Biochemist: The target is a bacterial alpha/beta hydrolase: MAEMITLDIAGYHGERVPNTFWRQEKEAEHIAVILPGIGYTCQMPLLFYATRVLQDQGADVLWVEYNQRADFKAQAGAELAQLLNADVGAACQAVLTQRKYRQITIIGKSLGTLAMGALLTTDPRLAQAKAVWLTPLLSRAALCAQIISYGRRSLLVIGTADGHYDPAPLAEIQTATHSELLVIAGANHGMEIAGDVLQSLRAMEQIMQALQTFLSTE

The starting minibinder is: MYEYSVEELRRRLAEAYERIKDDPELRAKFDKIFGPVLRRLSEGEPLTPSELYYAQSAIDIFMLLDMGVN

Modelled complex:
């Protein structure tokens, strides 16, 4: 049974980072860090069920809820990037001092994939982390370069109705990293197939099965 | 927190385009991301709540990250 805790994390400009730490009652060897979007919260289905998959496998899970800051949308451009990097870096530092973890998983959704790209390419503690890129912002060449530079086989999930969907950078990433690509026909940036809740649920099942398999692979 | 109407979506798309139309790189990115939703709006196709929500999310991303404005 996981315990819900708030960690004291000083992030961007020393401000506290909103967060939820789901700590397993028994000692966990696996930590997962969840990085949400702008308006896509950790309580929304894609990240909620990813959290459940991780918890079922015995992981501790940290929700890095920078999007809950009162001043979140007051930051733009370079300032927003600085906020994300500071909050996410501080959050990772905090959980890695909670317990001695043997496995680290980083899951980013949309905006969260930008912080993830920066983090995974600069933090040597994460060199062996498993990376999951949910609706990555593929319209940004710098992100695509960071995924390739990180170099490890990852899981990438995106819908063909997502404005950031681009098969060319996906093919480059797959070739360079041998990453698993899960491309959901008709799914938008929320991984929803508009007007079809049952197909959206089937897509969710497919995504969670891919996640379970990916997390179980050494 | 994303309580945008179709009217607000049209307004935000128009405002963003006016600010970047003279920058060829930003214009190309805008057209790629927003072309499909603009076509549907121009043809009078209704947007589902999901489509409206994530179109507004895409504008937020574009404005905050690509344009560097709030």

Structural biologist: All structures and outcomes here are computed predictions, untested by experiment.

Biochemist: Does binding get worse or better with the binder replacements E51L and Y54F?

Structural biologist: Much worse, most likely. In the starting design, our first reference, E51 rests against target A194, and Y54 against target Y40, H189 and G190. The variant cannot be placed reliably, so its contacts offer no explanation.

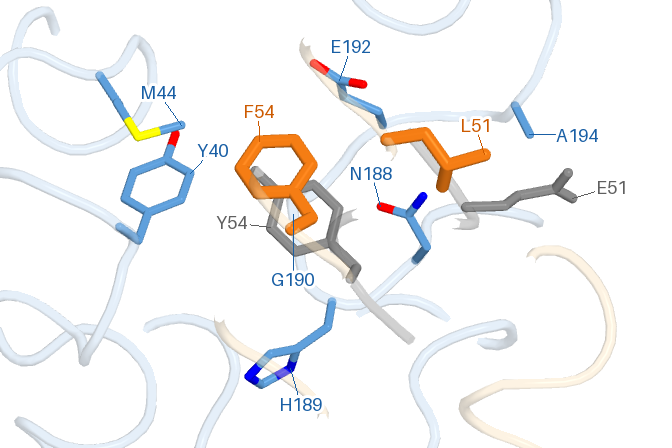
E51L and Y54F near target Y40, H189 and A194, with old side chains gray, new ones orange and target residues blue. Throughout, dashed lines are the polar contacts of just the one model drawn; the text follows the consensus of the predictions, so the two can differ.

Biochemist: Is binding lower or higher after L64R and N70R?

Structural biologist: Predicted higher, making this the reference. R64 keeps leucine's backbone hydrogen bond to target G77 and trades contact with L80 for I38, K73 and A76, adding hydrogen bonds to the F72 and Q75 backbones. R70 loses asparagine's bonds to the target backbone, so R64 seems the likelier contributor.

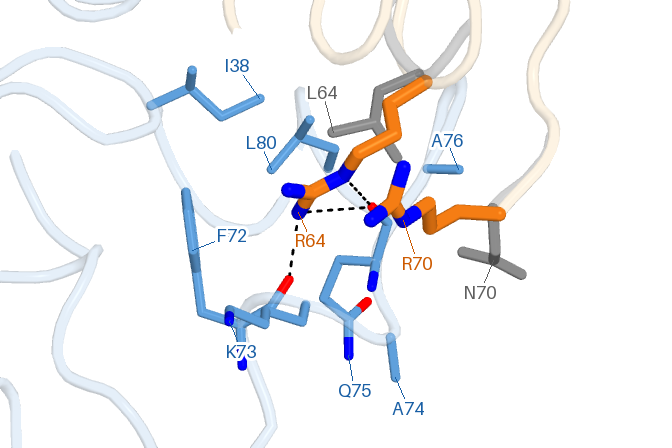
L64R and N70R beside target I38 and F72 through A76.

Biochemist: With A58N, does the binder become less sticky?

Structural biologist: No, it is predicted to be stickier, and N58 stays. Alanine has no steady contact, whereas asparagine hydrogen-bonds to target H164 and lies against H189. The larger side chain probably fills unused space.

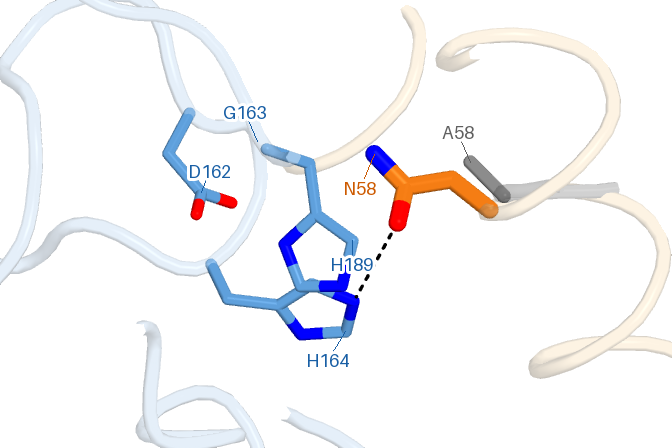
A58N near target H164 and H189.

Biochemist: Does binding survive D60M and R64L intact?

Structural biologist: No, predicted binding weakens sharply. M60 makes fuller contact with target I38 than aspartate does, but L64 retains only the backbone bond to target G77, and binder N58 loses its hydrogen bond. The added hydrophobic contact apparently cannot compensate.

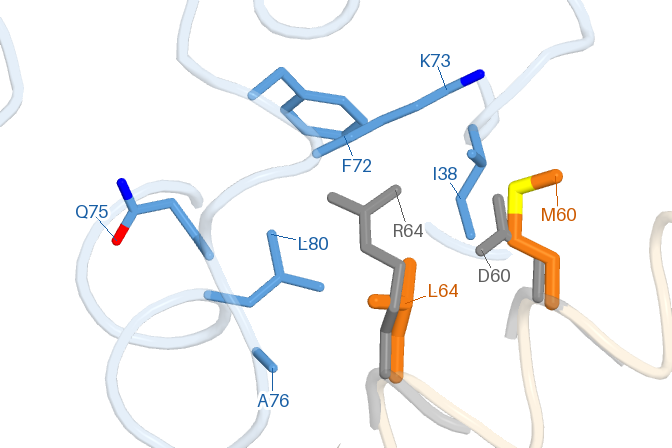
D60M and R64L near target I38, F72 and Q75.

Biochemist: Do Y53G and N58L improve recognition of the target?

Structural biologist: No, predicted recognition is about the same, so the reference stands. Y53 only grazes target G39, leaving glycine little to lose. L58 gives up the bond to target H164 but still meets H189, suggesting that filling this space matters more than that bond.

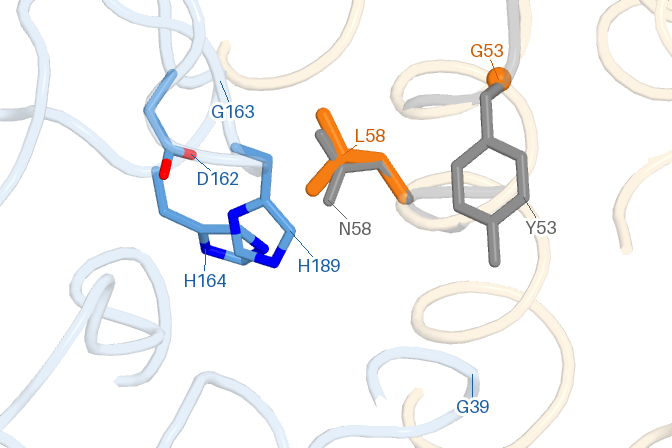
Y53G and N58L near target G39, H164 and H189.

Biochemist: Is binding worse or better with I59L and D66E?

Structural biologist: Better, most likely, and both carry forward. Neither residue at binder position 59 steadily touches the target, and either acid at 66 forms a salt bridge with target R140. The contacts don't explain this gain.

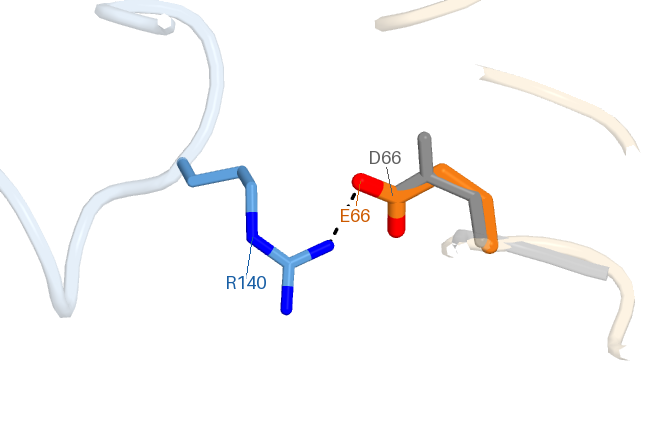
D66E beside target R140.

Biochemist: Do Y54F and E66N lower or raise binding?

Structural biologist: They lower it greatly, by prediction. F54 lacks the hydroxyl but remains against target H189 and G190. N66 turns the salt bridge with target R140 into a hydrogen bond. Losing that charge pairing may hurt, though neither replacement is isolated.

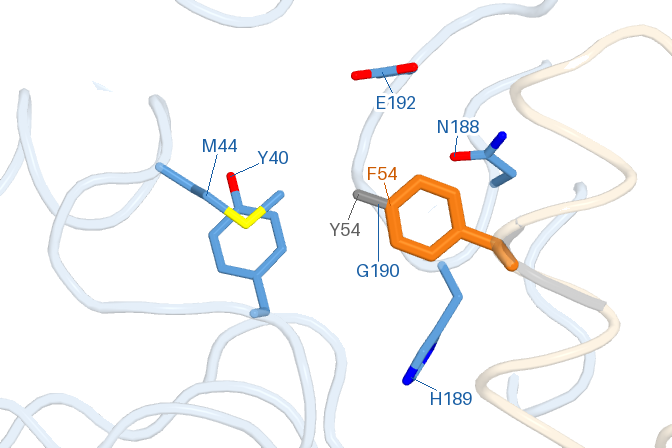
Y54F near target Y40, H189 and G190.

Biochemist: Do I33K and E51L make the binder less sticky?

Structural biologist: Yes, far less in the prediction, which finds no dependable placement. In the reference, I33 lies against target G163 and H164, and E51 against A194. Both designs containing E51L behave this way, which casts suspicion on it without singling it out.

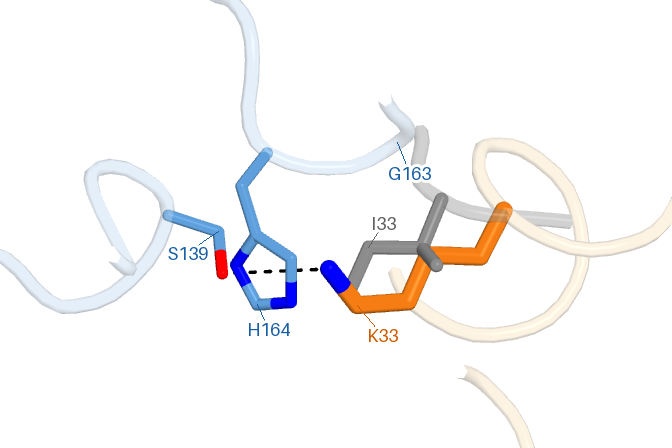
I33K near target S139, G163 and H164.

Biochemist: Does binding survive R64L alone intact?

Structural biologist: No, it is predicted to weaken. Leucine still meets target I38, A76 and G77, but loses the hydrogen bonds to the F72 and Q75 backbones. Arginine probably suits this spot because its long side chain can donate hydrogen bonds to exposed carbonyls.

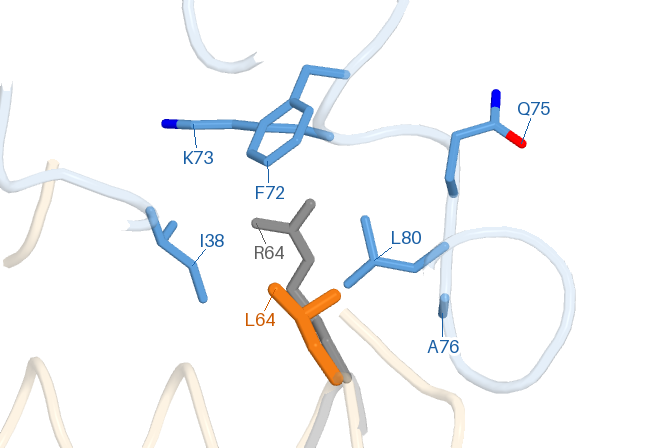
R64L near target I38, F72 and Q75.

Biochemist: Do R64H and R70N confer improved recognition?

Structural biologist: No, predicted recognition worsens. N70 contacts target A74 much as arginine does. The shorter H64 keeps target I38 and G77 but misses the bonds to F72 and Q75, again suggesting that reach matters.

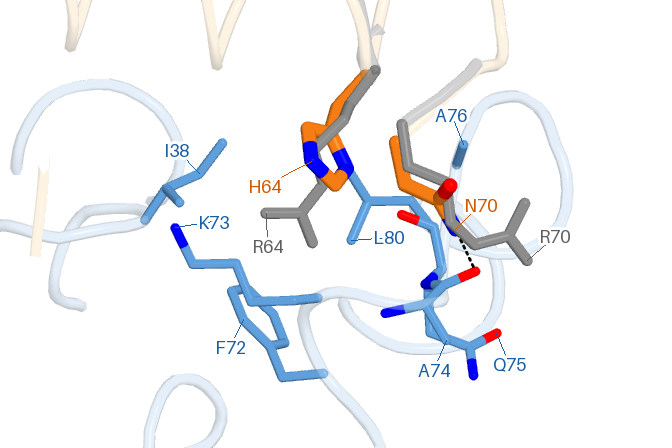
R64H and R70N near target F72, A74 and Q75.

Biochemist: Does binding get worse or better with S50N and R70W?

Structural biologist: Far worse, most likely. N50 preserves serine's hydrogen bonds to target N188 and E192, but nearby binder T48 loses contact with target A194. W70 leans on target K73 and A74 without arginine's bond to the A74 backbone. Either replacement could be responsible.

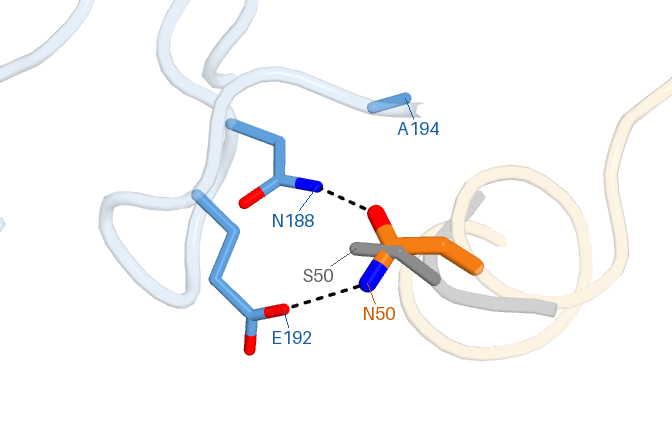
S50N near target N188, E192 and A194.

Biochemist: Is binding lower or higher after R19A and S57E?

Structural biologist: Predicted higher, giving a new reference. Binder position 19 has no steady target contact either way. S57 merely brushes target I38, while E57 settles against it and hydrogen-bonds to the target's G39 and Y40 backbones. Carboxylates pair well with backbone amides, so E57 plausibly helps, although R19A may contribute.

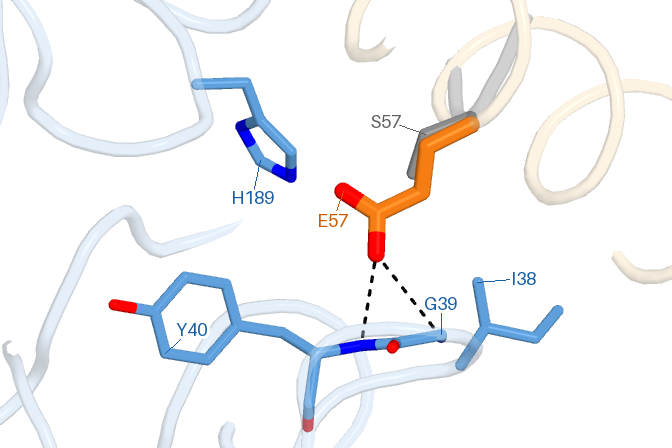
S57E near target I38, G39 and Y40.

Biochemist: With Y54R and E57D, is the binder less sticky?

Structural biologist: Yes, predicted to be much less so. R54 stays against target H189 and G190 but exchanges Y40 for N188. The shorter D57 keeps only its bond to target G39, losing I38 and Y40. Binder T48, S50 and N58 also lose contacts, suggesting a wider disturbance.

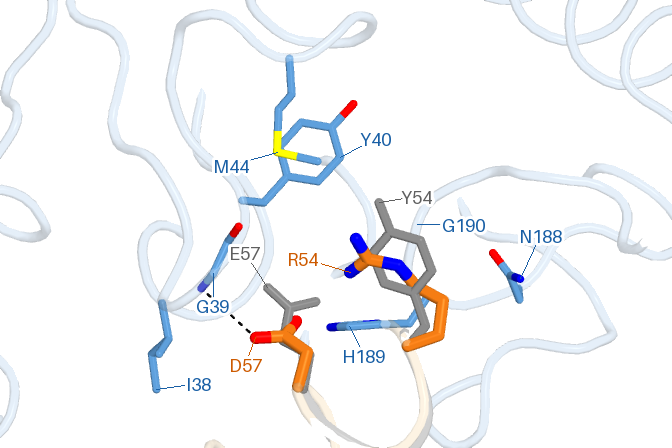
Y54R and E57D near target G39, Y40 and H189.

Biochemist: Does binding survive I33S intact?

Structural biologist: Yes, essentially intact in the prediction, and the reference keeps I33. Isoleucine touches target G163 and H164, while serine only skims G163, so that packing seems dispensable.

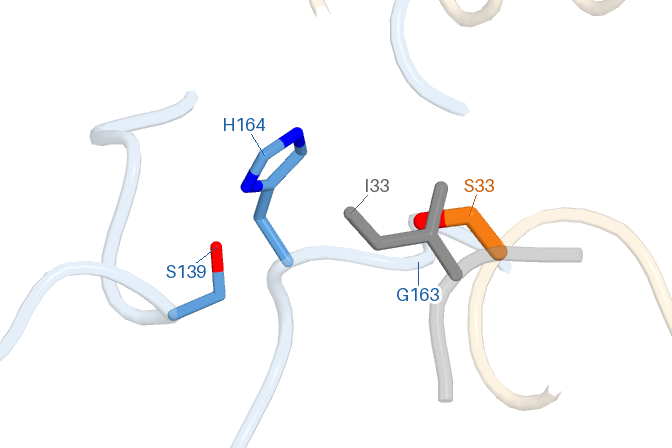
I33S near target G163 and H164.

Biochemist: Does K32Q improve recognition?

Structural biologist: No, predicted recognition is about unchanged, and K32 stays. Lysine bonds to the backbone of target Y165 and touches D166, whereas glutamine rests against target S139. The two arrangements may be of similar value.

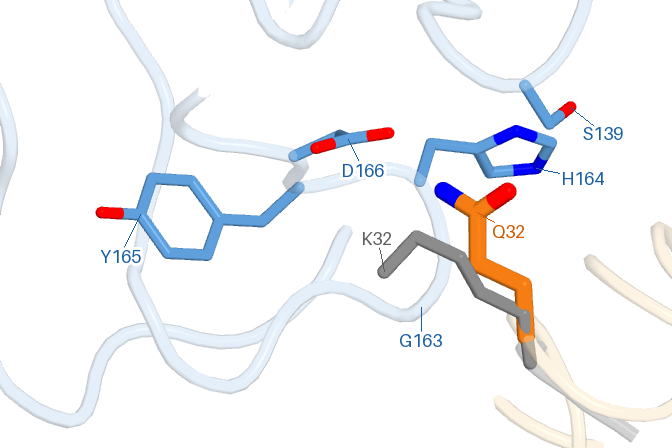
K32Q near target S139, Y165 and D166.

Biochemist: Is binding worse or better with Y54K and L65Y?

Structural biologist: Much worse, most likely, with no trustworthy bound arrangement. In the reference, L65 nestles among target L80, L111, L114 and R140, where tyrosine may be too bulky. Y54K also removes the ring lying against target Y40 and H189. Their effects cannot be separated.

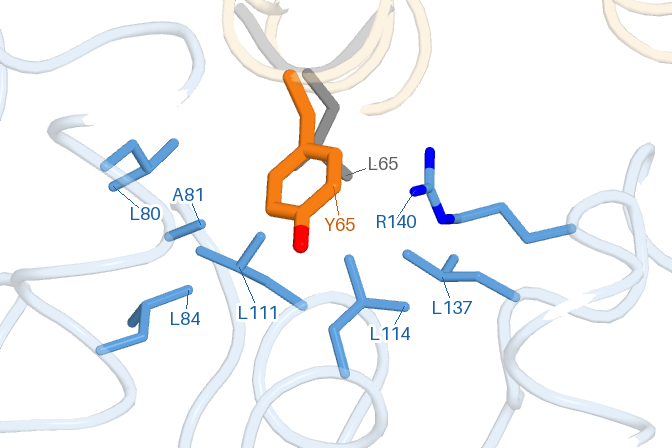
L65Y near target L80, L111, L114 and R140.

Biochemist: Is binding lower or higher after R64F and L65G?

Structural biologist: Predicted far lower. F64 keeps target K73 and G77 but lacks arginine's bonds to F72 and Q75. G65 loses the target's leucine patch altogether, and glycine may also loosen the binder's helix.

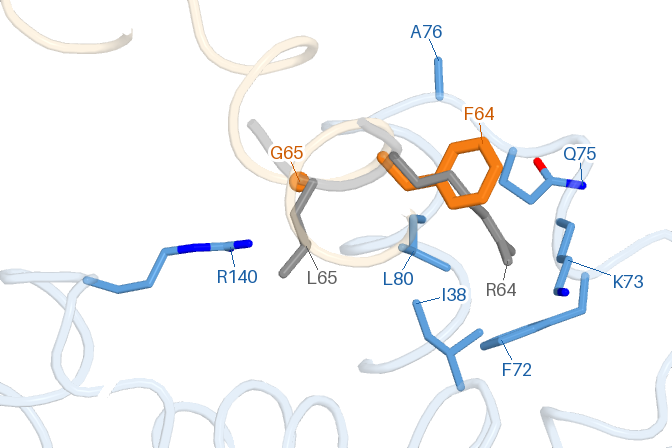
R64F and L65G near target F72, Q75, L80 and R140.

Biochemist: With K29L and I61V, does the binder become less sticky?

Structural biologist: Yes, by prediction. K29L removes a positive charge near target R140 and adds contact with S139, which looks favorable. V61 still touches target I38, but binder E57 loses its bond to target G39. The smaller valine may support this region less well, though the cause is uncertain.

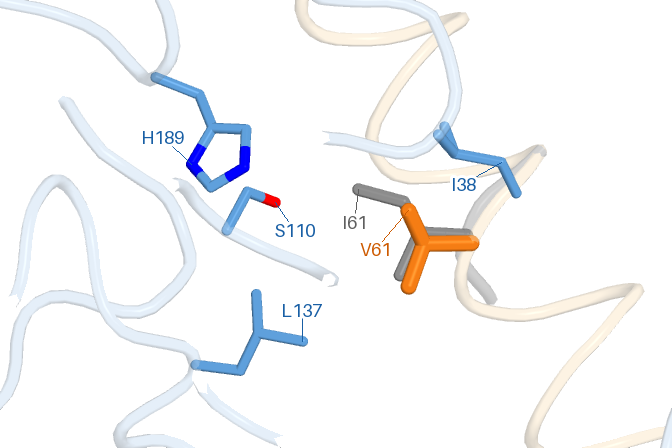
I61V near target I38, S110, L137 and H189.

Biochemist: Which design comes out best overall?

Structural biologist: The one carrying R19A, S57E, A58N, I59L, L64R, D66E and N70R, predicted to bind far better than the start, with a confidently modelled interface: MYEYSVEELRRRLAEAYEAIKDDPELRAKFDKIFGPVLRRLSEGEPLTPSELYYAQENLDIFMRLEMGVR

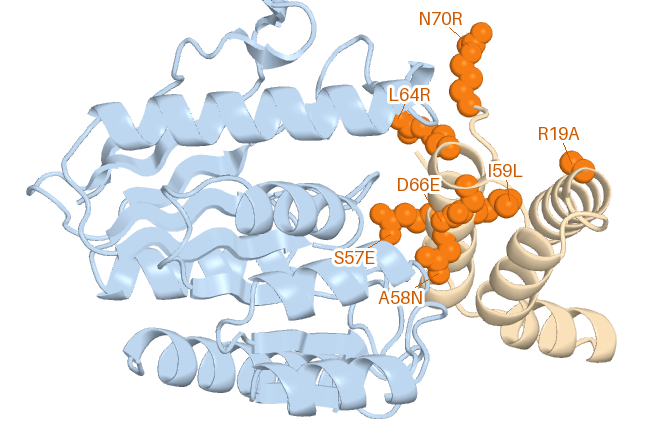
The final complex, with the target pale blue, the binder pale orange and side chains differing from the start as orange spheres.

Biochemist: What does this target want from a binder?

Structural biologist: The predictions favor an interface carried by the binder's third helix, with long polar side chains reaching the target's backbone: arginine at 64 for target F72 and Q75, and probably glutamate at 57 for target G39 and Y40. At 58, asparagine beats alanine against target H189, and leucine appears tolerated.

They also favor keeping binder Y54 against target Y40 and H189, binder I61 against target I38, binder L65 in the leucine patch, and an acid at 66 facing target R140. Binder S50 and E51, beside target N188, E192 and A194, seem best left alone. These preferences come from paired replacements, so they are less certain. Binder positions 32, 33 and 53 accept some change.

The predictions argue against leucine at 64 and, more tentatively, against rings there, shortening 57 or 61, a positive charge at 54, leucine at 51, glycine or tyrosine at 65, a neutral residue at 66, and tryptophan at 70.